# Mutating an antibody against a VapC ribonuclease

The target is a VapC toxin family PIN domain ribonuclease from Chloroflexota.

Target sequence: MSIFIDTSAFLAILNKEDHFHQIAKRTWEEVNLSEEYLICSNYVIIETISLLQKRFGIEALRIFENEVRPIIDIIWIDQTIHHAGMVVVLTTNQRKLSLVDCTSFEILRNIHVEKVFTLDSHFSEQGFNIIPELN

Starting antibody Fv, numbered sequentially along each chain: VH: EVQLLESGPGLVKPSQTLSLTCTVSGGSNTFVDPPLSWIRQHPGKGLEWIGYIYDSGSTDYNPSLKSRVAMSVDTSKNQFSLTLSSVTAADTAVYYCARAMALNDALAIWGQGTLVTVSS VL: DIQMTQSPSSLSASVGDRVTIACRASQSINRGLNWYQQKPGKAPKLLIYAARFLLSGVPSRFSGSGSGTDFTLTISSVRPEDFATYFCQQSYSYPATFGQGTKVDIK

The predicted pose of the binder on its target:
Amino acid sequence: MSIFIDTSAFLAILNKEDHFHQIAKRTWEEVNLSEEYLICSNYVIIETISLLQKRFGIEALRIFENEVRPIIDIIWIDQTIHHAGMVVVLTTNQRKLSLVDCTSFEILRNIHVEKVFTLDSHFSEQGFNIIPELN
Amino acid sequence: EVQLLESGPGLVKPSQTLSLTCTVSGGSNTFVDPPLSWIRQHPGKGLEWIGYIYDSGSTDYNPSLKSRVAMSVDTSKNQFSLTLSSVTAADTAVYYCARAMALNDALAIWGQGTLVTVSS
Amino acid sequence: DIQMTQSPSSLSASVGDRVTIACRASQSINRGLNWYQQKPGKAPKLLIYAARFLLSGVPSRFSGSGSGTDFTLTISSVRPEDFATYFCQQSYSYPATFGQGTKVDIK
Repeated sequence: MSIFIDTSAFLAILNKEDHFHQIAKRTWEEVNLSEEYLICSNYVIIETISLLQKRFGIEALRIFENEVRPIIDIIWIDQTIHHAGMVVVLTTNQRKLSLVDCTSFEILRNIHVEKVFTLDSHFSEQGFNIIPELN
Repeated sequence: EVQLLESGPGLVKPSQTLSLTCTVSGGSNTFVDPPLSWIRQHPGKGLEWIGYIYDSGSTDYNPSLKSRVAMSVDTSKNQFSLTLSSVTAADTAVYYCARAMALNDALAIWGQGTLVTVSS
Repeated sequence: DIQMTQSPSSLSASVGDRVTIACRASQSINRGLNWYQQKPGKAPKLLIYAARFLLSGVPSRFSGSGSGTDFTLTISSVRPEDFATYFCQQSYSYPATFGQGTKVDIK
């Protein structure tokens, strides 16, 4: 009963100017009121924190640390997952696939999650079941 | 630190319109848009949600009050307004404004409240 | 409208006691329940949101549990400063509605 959440979802949830803000925020609320648990990797966390601080400043980090991070179960990436992700980055020849994405894919293949909370089409292209549904 | 303060007349006569202002101070976090709610607490009784308003002006009202309530916002003054028309003694209460959490509907920040008495 | 019913209406406790307050919804609200503390002459203060999450700065002796229609606020070891009235509130469906309150008196 776990839902994996990625950086694109966090950014959409936390920015009212994001094109997907409304659907991301609704999805966030539905998940938090459900029996589901949110998980992500520490690579997703550091990427999210870095982007929030750069784009929106410290106040966005305070909201993230106070309202978001405490309810996320973090999977800490080890050397094995890091290496596996890096192999995929170097062999797919796609500039759009980051190490954060590829390590997330590796985690998702190793655990049973029901859905992935993401606005990044790469997750559905990898065959994962995503929320929210986008047209 | 965000602070909320309600203001308005403490005494209103029956059949008149109750008018309150909530002034927001201490910061503006414009990248998320949590709504501001008005809540009232009747003497010796529980709490009643009146409605909410977003900075955009979008509103939703308690159906029990919808025909008599209106809310507005002046973002240049950081002020939110509540009006309740055709008041009776049943509208005597302490009125609060409160702002939701950034990412949850729970009411995280409350004003101190203002007592409005409806009496002839 | 979803009706919220608290029990008990009031209770007395000694410092160090475990206090449990129940809140029941007239229909399922999943985990869309919040808990507030109100001291005399003061505005309500949010303690717990989404039935289970402790707001930053709230003492860890407060906890919440439940899903569906039955919810519990627990104070594991009551302190003198916990004398207050406690309200549950659903934010699952509009209009948001509150329980009638539970007054906790400290002996």

All structures and binding changes here are computed predictions, not experimental observations.

## Heavy CDR3 and the light-chain loops

How does heavy L103P with light G32K compare with the starting design? The calculation strongly disfavors it. In heavy CDR3, Leu103 nestles against target Ile13, Leu14 and Trp28, and its backbone hydrogen-bonds to Trp28 and Glu67, while light Gly32 only grazes target Leu33. The mutant cannot be placed reliably on the target. Proline removes a backbone NH and lysine adds bulk, so either could be responsible.

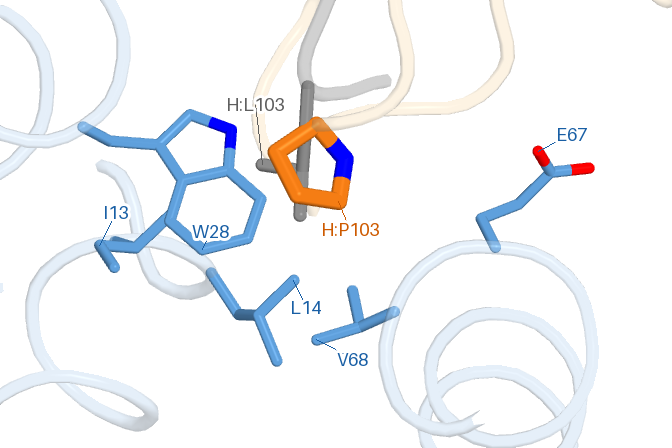
Heavy L103P near target Ile13, Leu14, Trp28 and Glu67, with the old side chain gray, the new one orange and target residues blue. Here and below, any dashes link polar atoms that lie close in one sampled model; the description keeps to bonds found in a majority of the models.

What does heavy N104H with light S91V do? This design comes out ahead in the prediction and becomes the parent, the design that is mutated next and used for comparison. Heavy Asn104 hardly reaches target Glu67, whereas histidine rests against it and hydrogen-bonds to its backbone. Heavy Asp105 also no longer sits near the like-charged target Glu29. Light position 91 makes no lasting target contact as either residue, so histidine is the likelier contributor, though it is not tested alone.

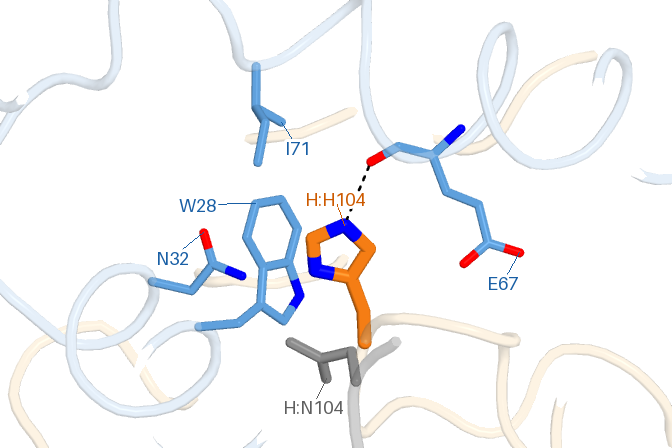
Heavy N104H with target Trp28, Asn32, Glu67 and Ile71.

## The CDR1 loops and the edge of the interface

What follows from heavy D33N with light R31Y? The predicted effect is negative. Light Arg31 only skims target Leu33, Ser34 and Glu35 in this parent, while tyrosine lies against the last two and makes a backbone hydrogen bond with Leu33. Heavy position 33 loses its faint contact with target Lys16. The added contacts do not explain the decline, but each mutation removes a charge near an opposite one, which may matter.

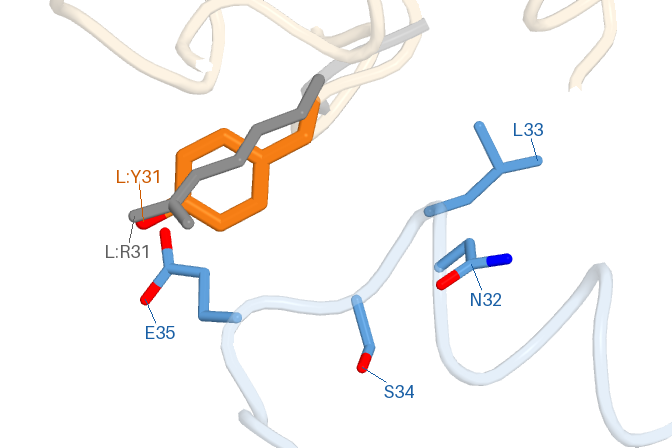
Light R31Y beside target Leu33, Ser34 and Glu35.

Does heavy D33E with light S56K make a difference? The prediction is essentially unchanged, so the parent stays. Glutamate keeps the negative charge but loses aspartate's glancing contacts with target Lys16 and Lys25. In light CDR2, lysine only brushes target Asn66, as serine does.

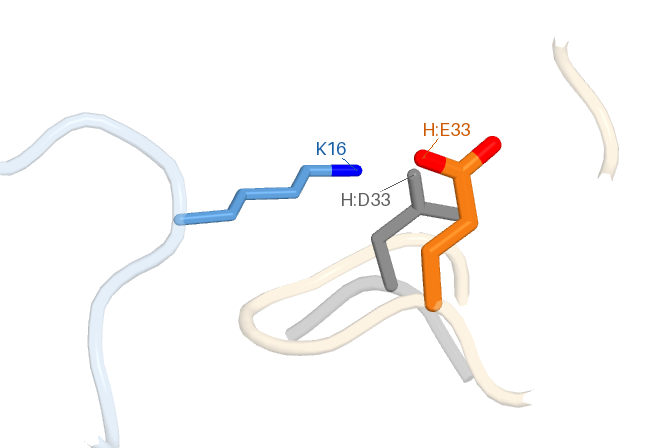
Heavy D33E near target Lys16.

How does light N30R/Y92L fare? It is favored by the calculation, and both mutations are carried forward. Light Asn30 scarcely meets target Leu33, but arginine lies along it and forms a salt bridge with target Glu30. Light Leu92 keeps tyrosine's contact with Leu33. Elsewhere, heavy His104 gains contact with target Trp28, and light Arg31 settles against Leu33 and hydrogen-bonds to the target Ser34 backbone. Arginine's long, positively tipped chain plausibly suits a hydrophobic spot bordered by acids, although the two mutations are not separated.

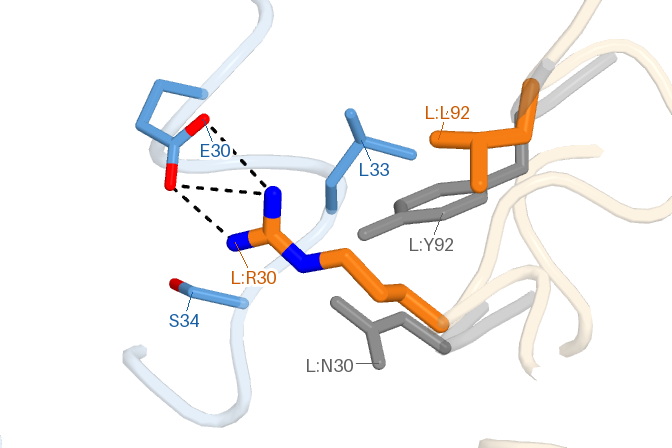
Light N30R/Y92L with target Glu30, Leu33 and Ser34.

## Around target Glu67 and Lys16

What happens with heavy A102P? It comes out behind the parent in the prediction. Heavy Ala102 touches target Ile63 and hydrogen-bonds through its backbone to target Glu67. Proline touches both but has no NH to donate, and the bond disappears, which probably accounts for some of the cost. The salt bridge between the parent's light Arg31 and target Glu35 is also lost.

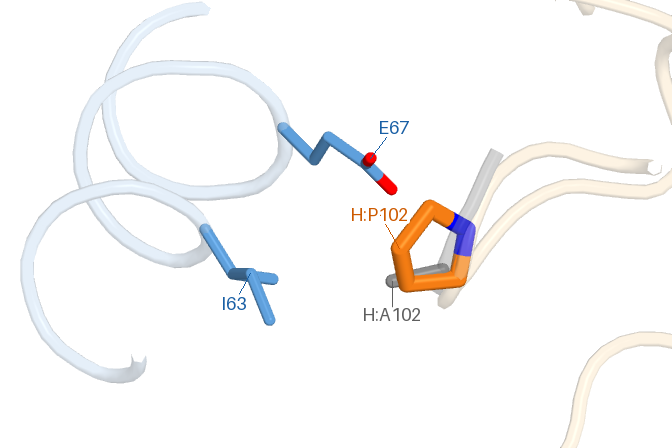
Heavy A102P beside target Ile63 and Glu67.

Does heavy T30N shift the result? The calculation rates it about level with the parent, and it is not kept. Threonine has only a marginal contact with target Lys16, while asparagine makes a backbone hydrogen bond to it. An extra bond at this edge evidently need not improve predicted binding.

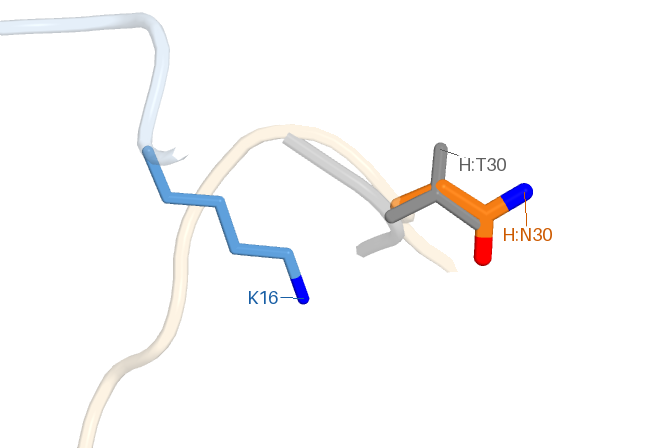
Heavy T30N next to target Lys16.

What about heavy A100D? The predicted effect is neutral, leaving the parent in place. Neither alanine nor aspartate makes sustained contact with the target from this CDR3 position. Heavy Asp105 again lies near target Glu29, without an evident penalty.

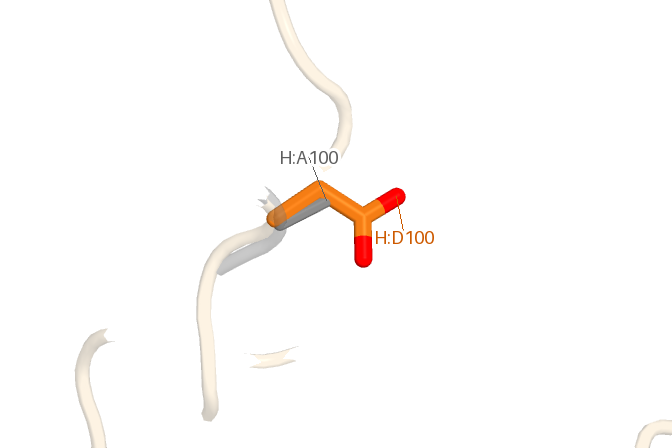
Heavy A100D, with no target residue close enough to be drawn.

Where does heavy A102I with light R30L land? The calculation disfavors the pair. Isoleucine keeps alanine's Ile63 contact and backbone bond to Glu67 on the target, and adds contact with that glutamate. Light Leu30 still touches target Leu33 but cannot make arginine's salt bridge to Glu30, and light Arg31 loses its bond to target Ser34. Those losses are a plausible cause, though extra bulk at heavy 102 may also count.

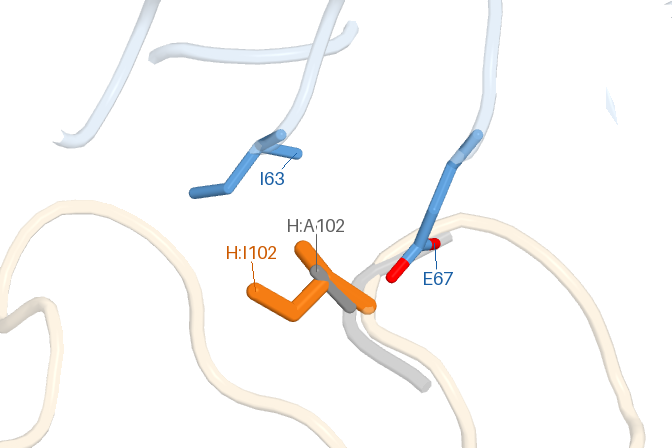
Heavy A102I beside target Ile63 and Glu67.

How is heavy D33Q/H104R judged? It falls far behind in the prediction. Heavy His104 lies against target Trp28 and bonds to the Glu67 backbone. Arginine gives up both, instead hydrogen-bonding to target Asn32 and touching Ile71. Heavy Gln33 remains peripheral, near target Lys16 and Lys25, but lacks aspartate's charge. A compact ring may fit position 104 better than a long chain, although the cost could be shared.

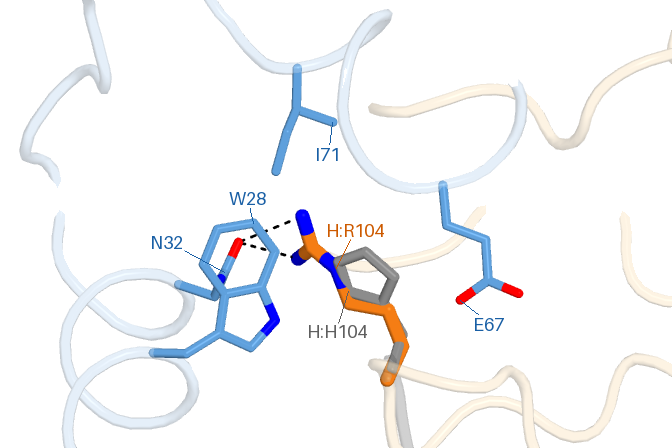
Heavy H104R among target Trp28, Asn32, Glu67 and Ile71.

What is the effect of heavy D33N/M101F? The predicted effect is negative. Phenylalanine rests against target Glu67 just as methionine does, and asparagine loses aspartate's weak touch on target Lys16. These contacts explain little. Every design that neutralizes heavy Asp33 does worse, hinting that its charge helps, but each carries a second mutation.

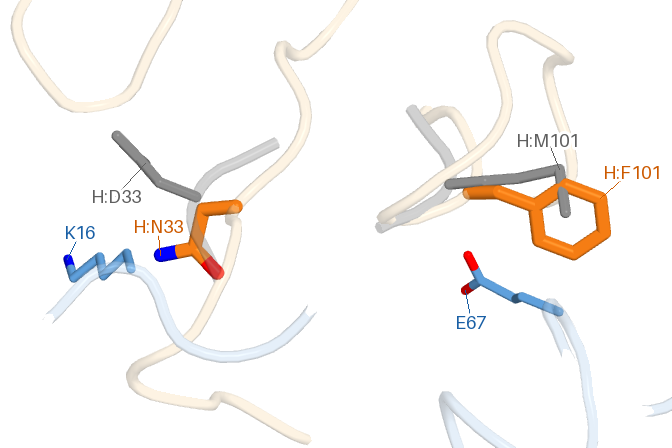
Heavy M101F/D33N with target Glu67 and Lys16.

## The hydrophobic patches and their charged borders

How does light R30H/R31L compare? It is disfavored by the calculation. The two arginines touch target Leu33 and form salt bridges to Glu30 and Glu35, with light Arg31 also bonding to the target Ser34 backbone. Histidine only grazes Leu33, and leucine merely rests against Glu35. Heavy His104 also loses contact with target Trp28. This acidic stretch appears to prefer positively charged partners.

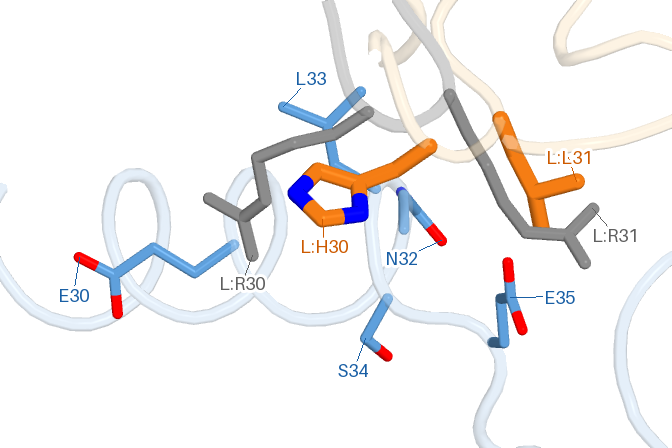
Light R31L/R30H along target Glu30, Leu33, Ser34 and Glu35.

What comes of heavy F31W with light F53L? This design trails the parent in the prediction. Heavy Phe31 sits against target Phe56, Glu59, Ala60 and Ile63, with a backbone bond to Lys16; tryptophan keeps all but Ile63. Light Leu53 retains phenylalanine's contact with target Ile71. Heavy His104 loses contact with target Trp28, and light Arg31 with target Leu33. The larger ring or the smaller leucine may disturb the overall fit.

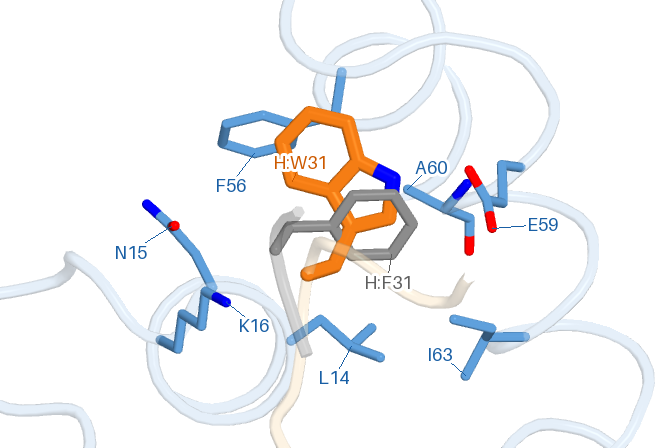
Heavy F31W with target Lys16, Phe56, Glu59, Ala60 and Ile63.

What does light R31D/G32I bring? The predicted effect is strongly negative. Aspartate loses arginine's contacts with target Leu33, Ser34 and Glu35 and only skims Asn32, while isoleucine presses against Leu33, which glycine hardly reaches.

The pose shifts, and the light chain gains contacts with target Asn66, Pro70 and the Leu33 backbone. However, light Arg30 loses its bridge to target Glu30, heavy Leu103 leaves target Ile63, and heavy His104 leaves target Trp28. Charge repulsion and crowding are both plausible. Both designs that replace light Gly32 fall far behind, though neither isolates it.

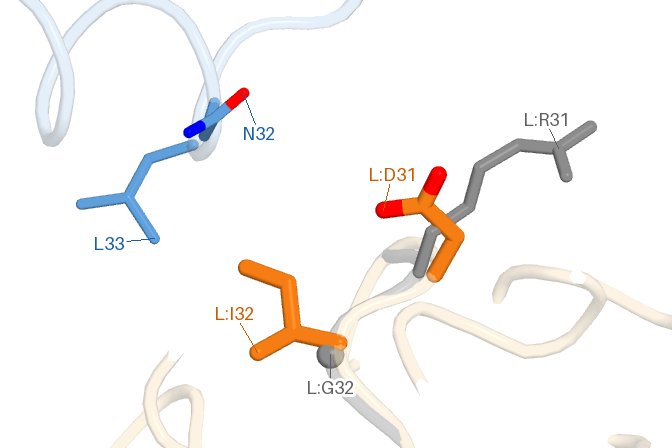
Light R31D/G32I near target Asn32 and Leu33, with the old binder laid onto the new pose.

How does heavy V32L perform? The calculation favors it, making it the new parent. Valine and leucine both contact target Leu14, and heavy Phe31 loses its backbone bond to target Lys16. The contacts alone do not explain the gain, but the longer leucine may fill this hydrophobic space more snugly.

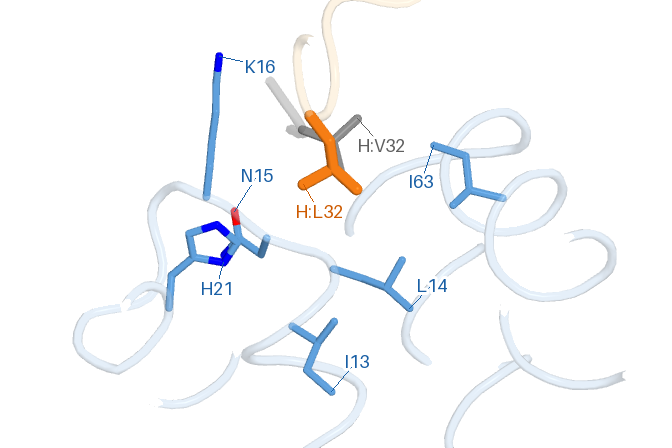
Heavy V32L near target Ile13, Leu14, His21 and Ile63.

Does heavy M101L change the picture? It comes out about even in the prediction and is not retained. Leucine lies against target Glu67 as methionine does. Light Arg31 gains a backbone bond with target Leu33 and light Arg52 gains contact with target Tyr37, with no net predicted benefit.

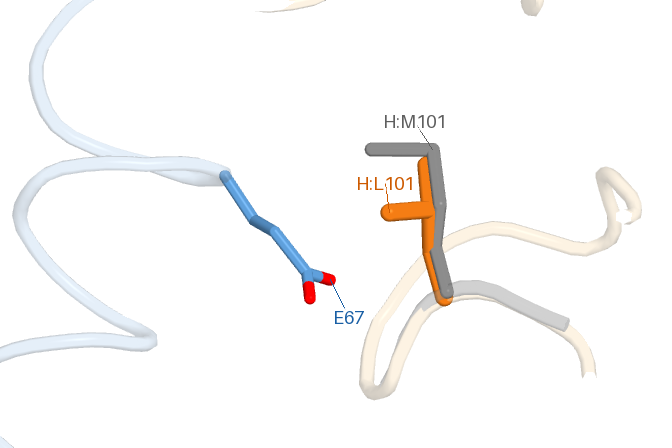
Heavy M101L beside target Glu67.

## What this target wants

The best design combines heavy V32L/N104H with light N30R/S91V/Y92L. It comes out far ahead of the start in the prediction, with a confidently modelled interface.

Its sequence: VH: EVQLLESGPGLVKPSQTLSLTCTVSGGSNTFLDPPLSWIRQHPGKGLEWIGYIYDSGSTDYNPSLKSRVAMSVDTSKNQFSLTLSSVTAADTAVYYCARAMALHDALAIWGQGTLVTVSS VL: DIQMTQSPSSLSASVGDRVTIACRASQSIRRGLNWYQQKPGKAPKLLIYAARFLLSGVPSRFSGSGSGTDFTLTISSVRPEDFATYFCQQVLSYPATFGQGTKVDIK

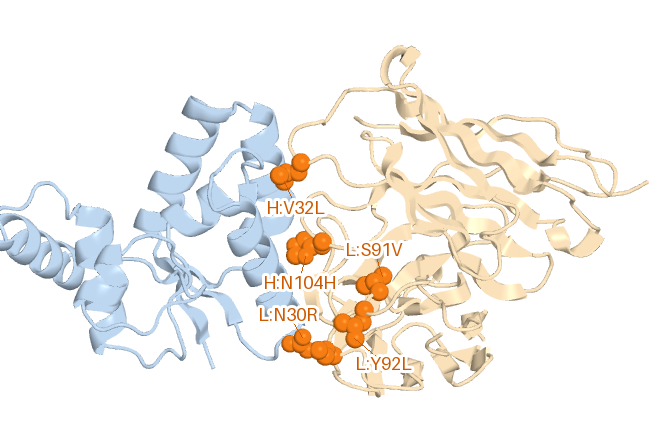
The final complex, with the target pale blue, the binder pale orange and side chains that differ from the start as orange spheres.

The predictions favor a hydrophobic center, with heavy Phe31, Leu32 and Leu103 together covering target Ile13, Leu14, Trp28, Phe56, Ala60 and Ile63. Target Glu67 takes hydrogen bonds from the backbones of heavy Ala102 and Leu103, and heavy His104 bonds to its backbone while touching Trp28. Methionine and leucine serve about equally at heavy 101.

Around that center, the predictions favor complementary charges: light Arg30 and Arg31 for target Glu30 and Glu35, and heavy Asp33 for target Lys16. Light Leu92 helps cover target Leu33, and light Phe53 covers target Ile71.

The calculation argues against proline at heavy 102. From paired mutations, and so less certainly, it also argues against proline at heavy 103, arginine at heavy 104, bulk at light 32, and removing any of those three charges.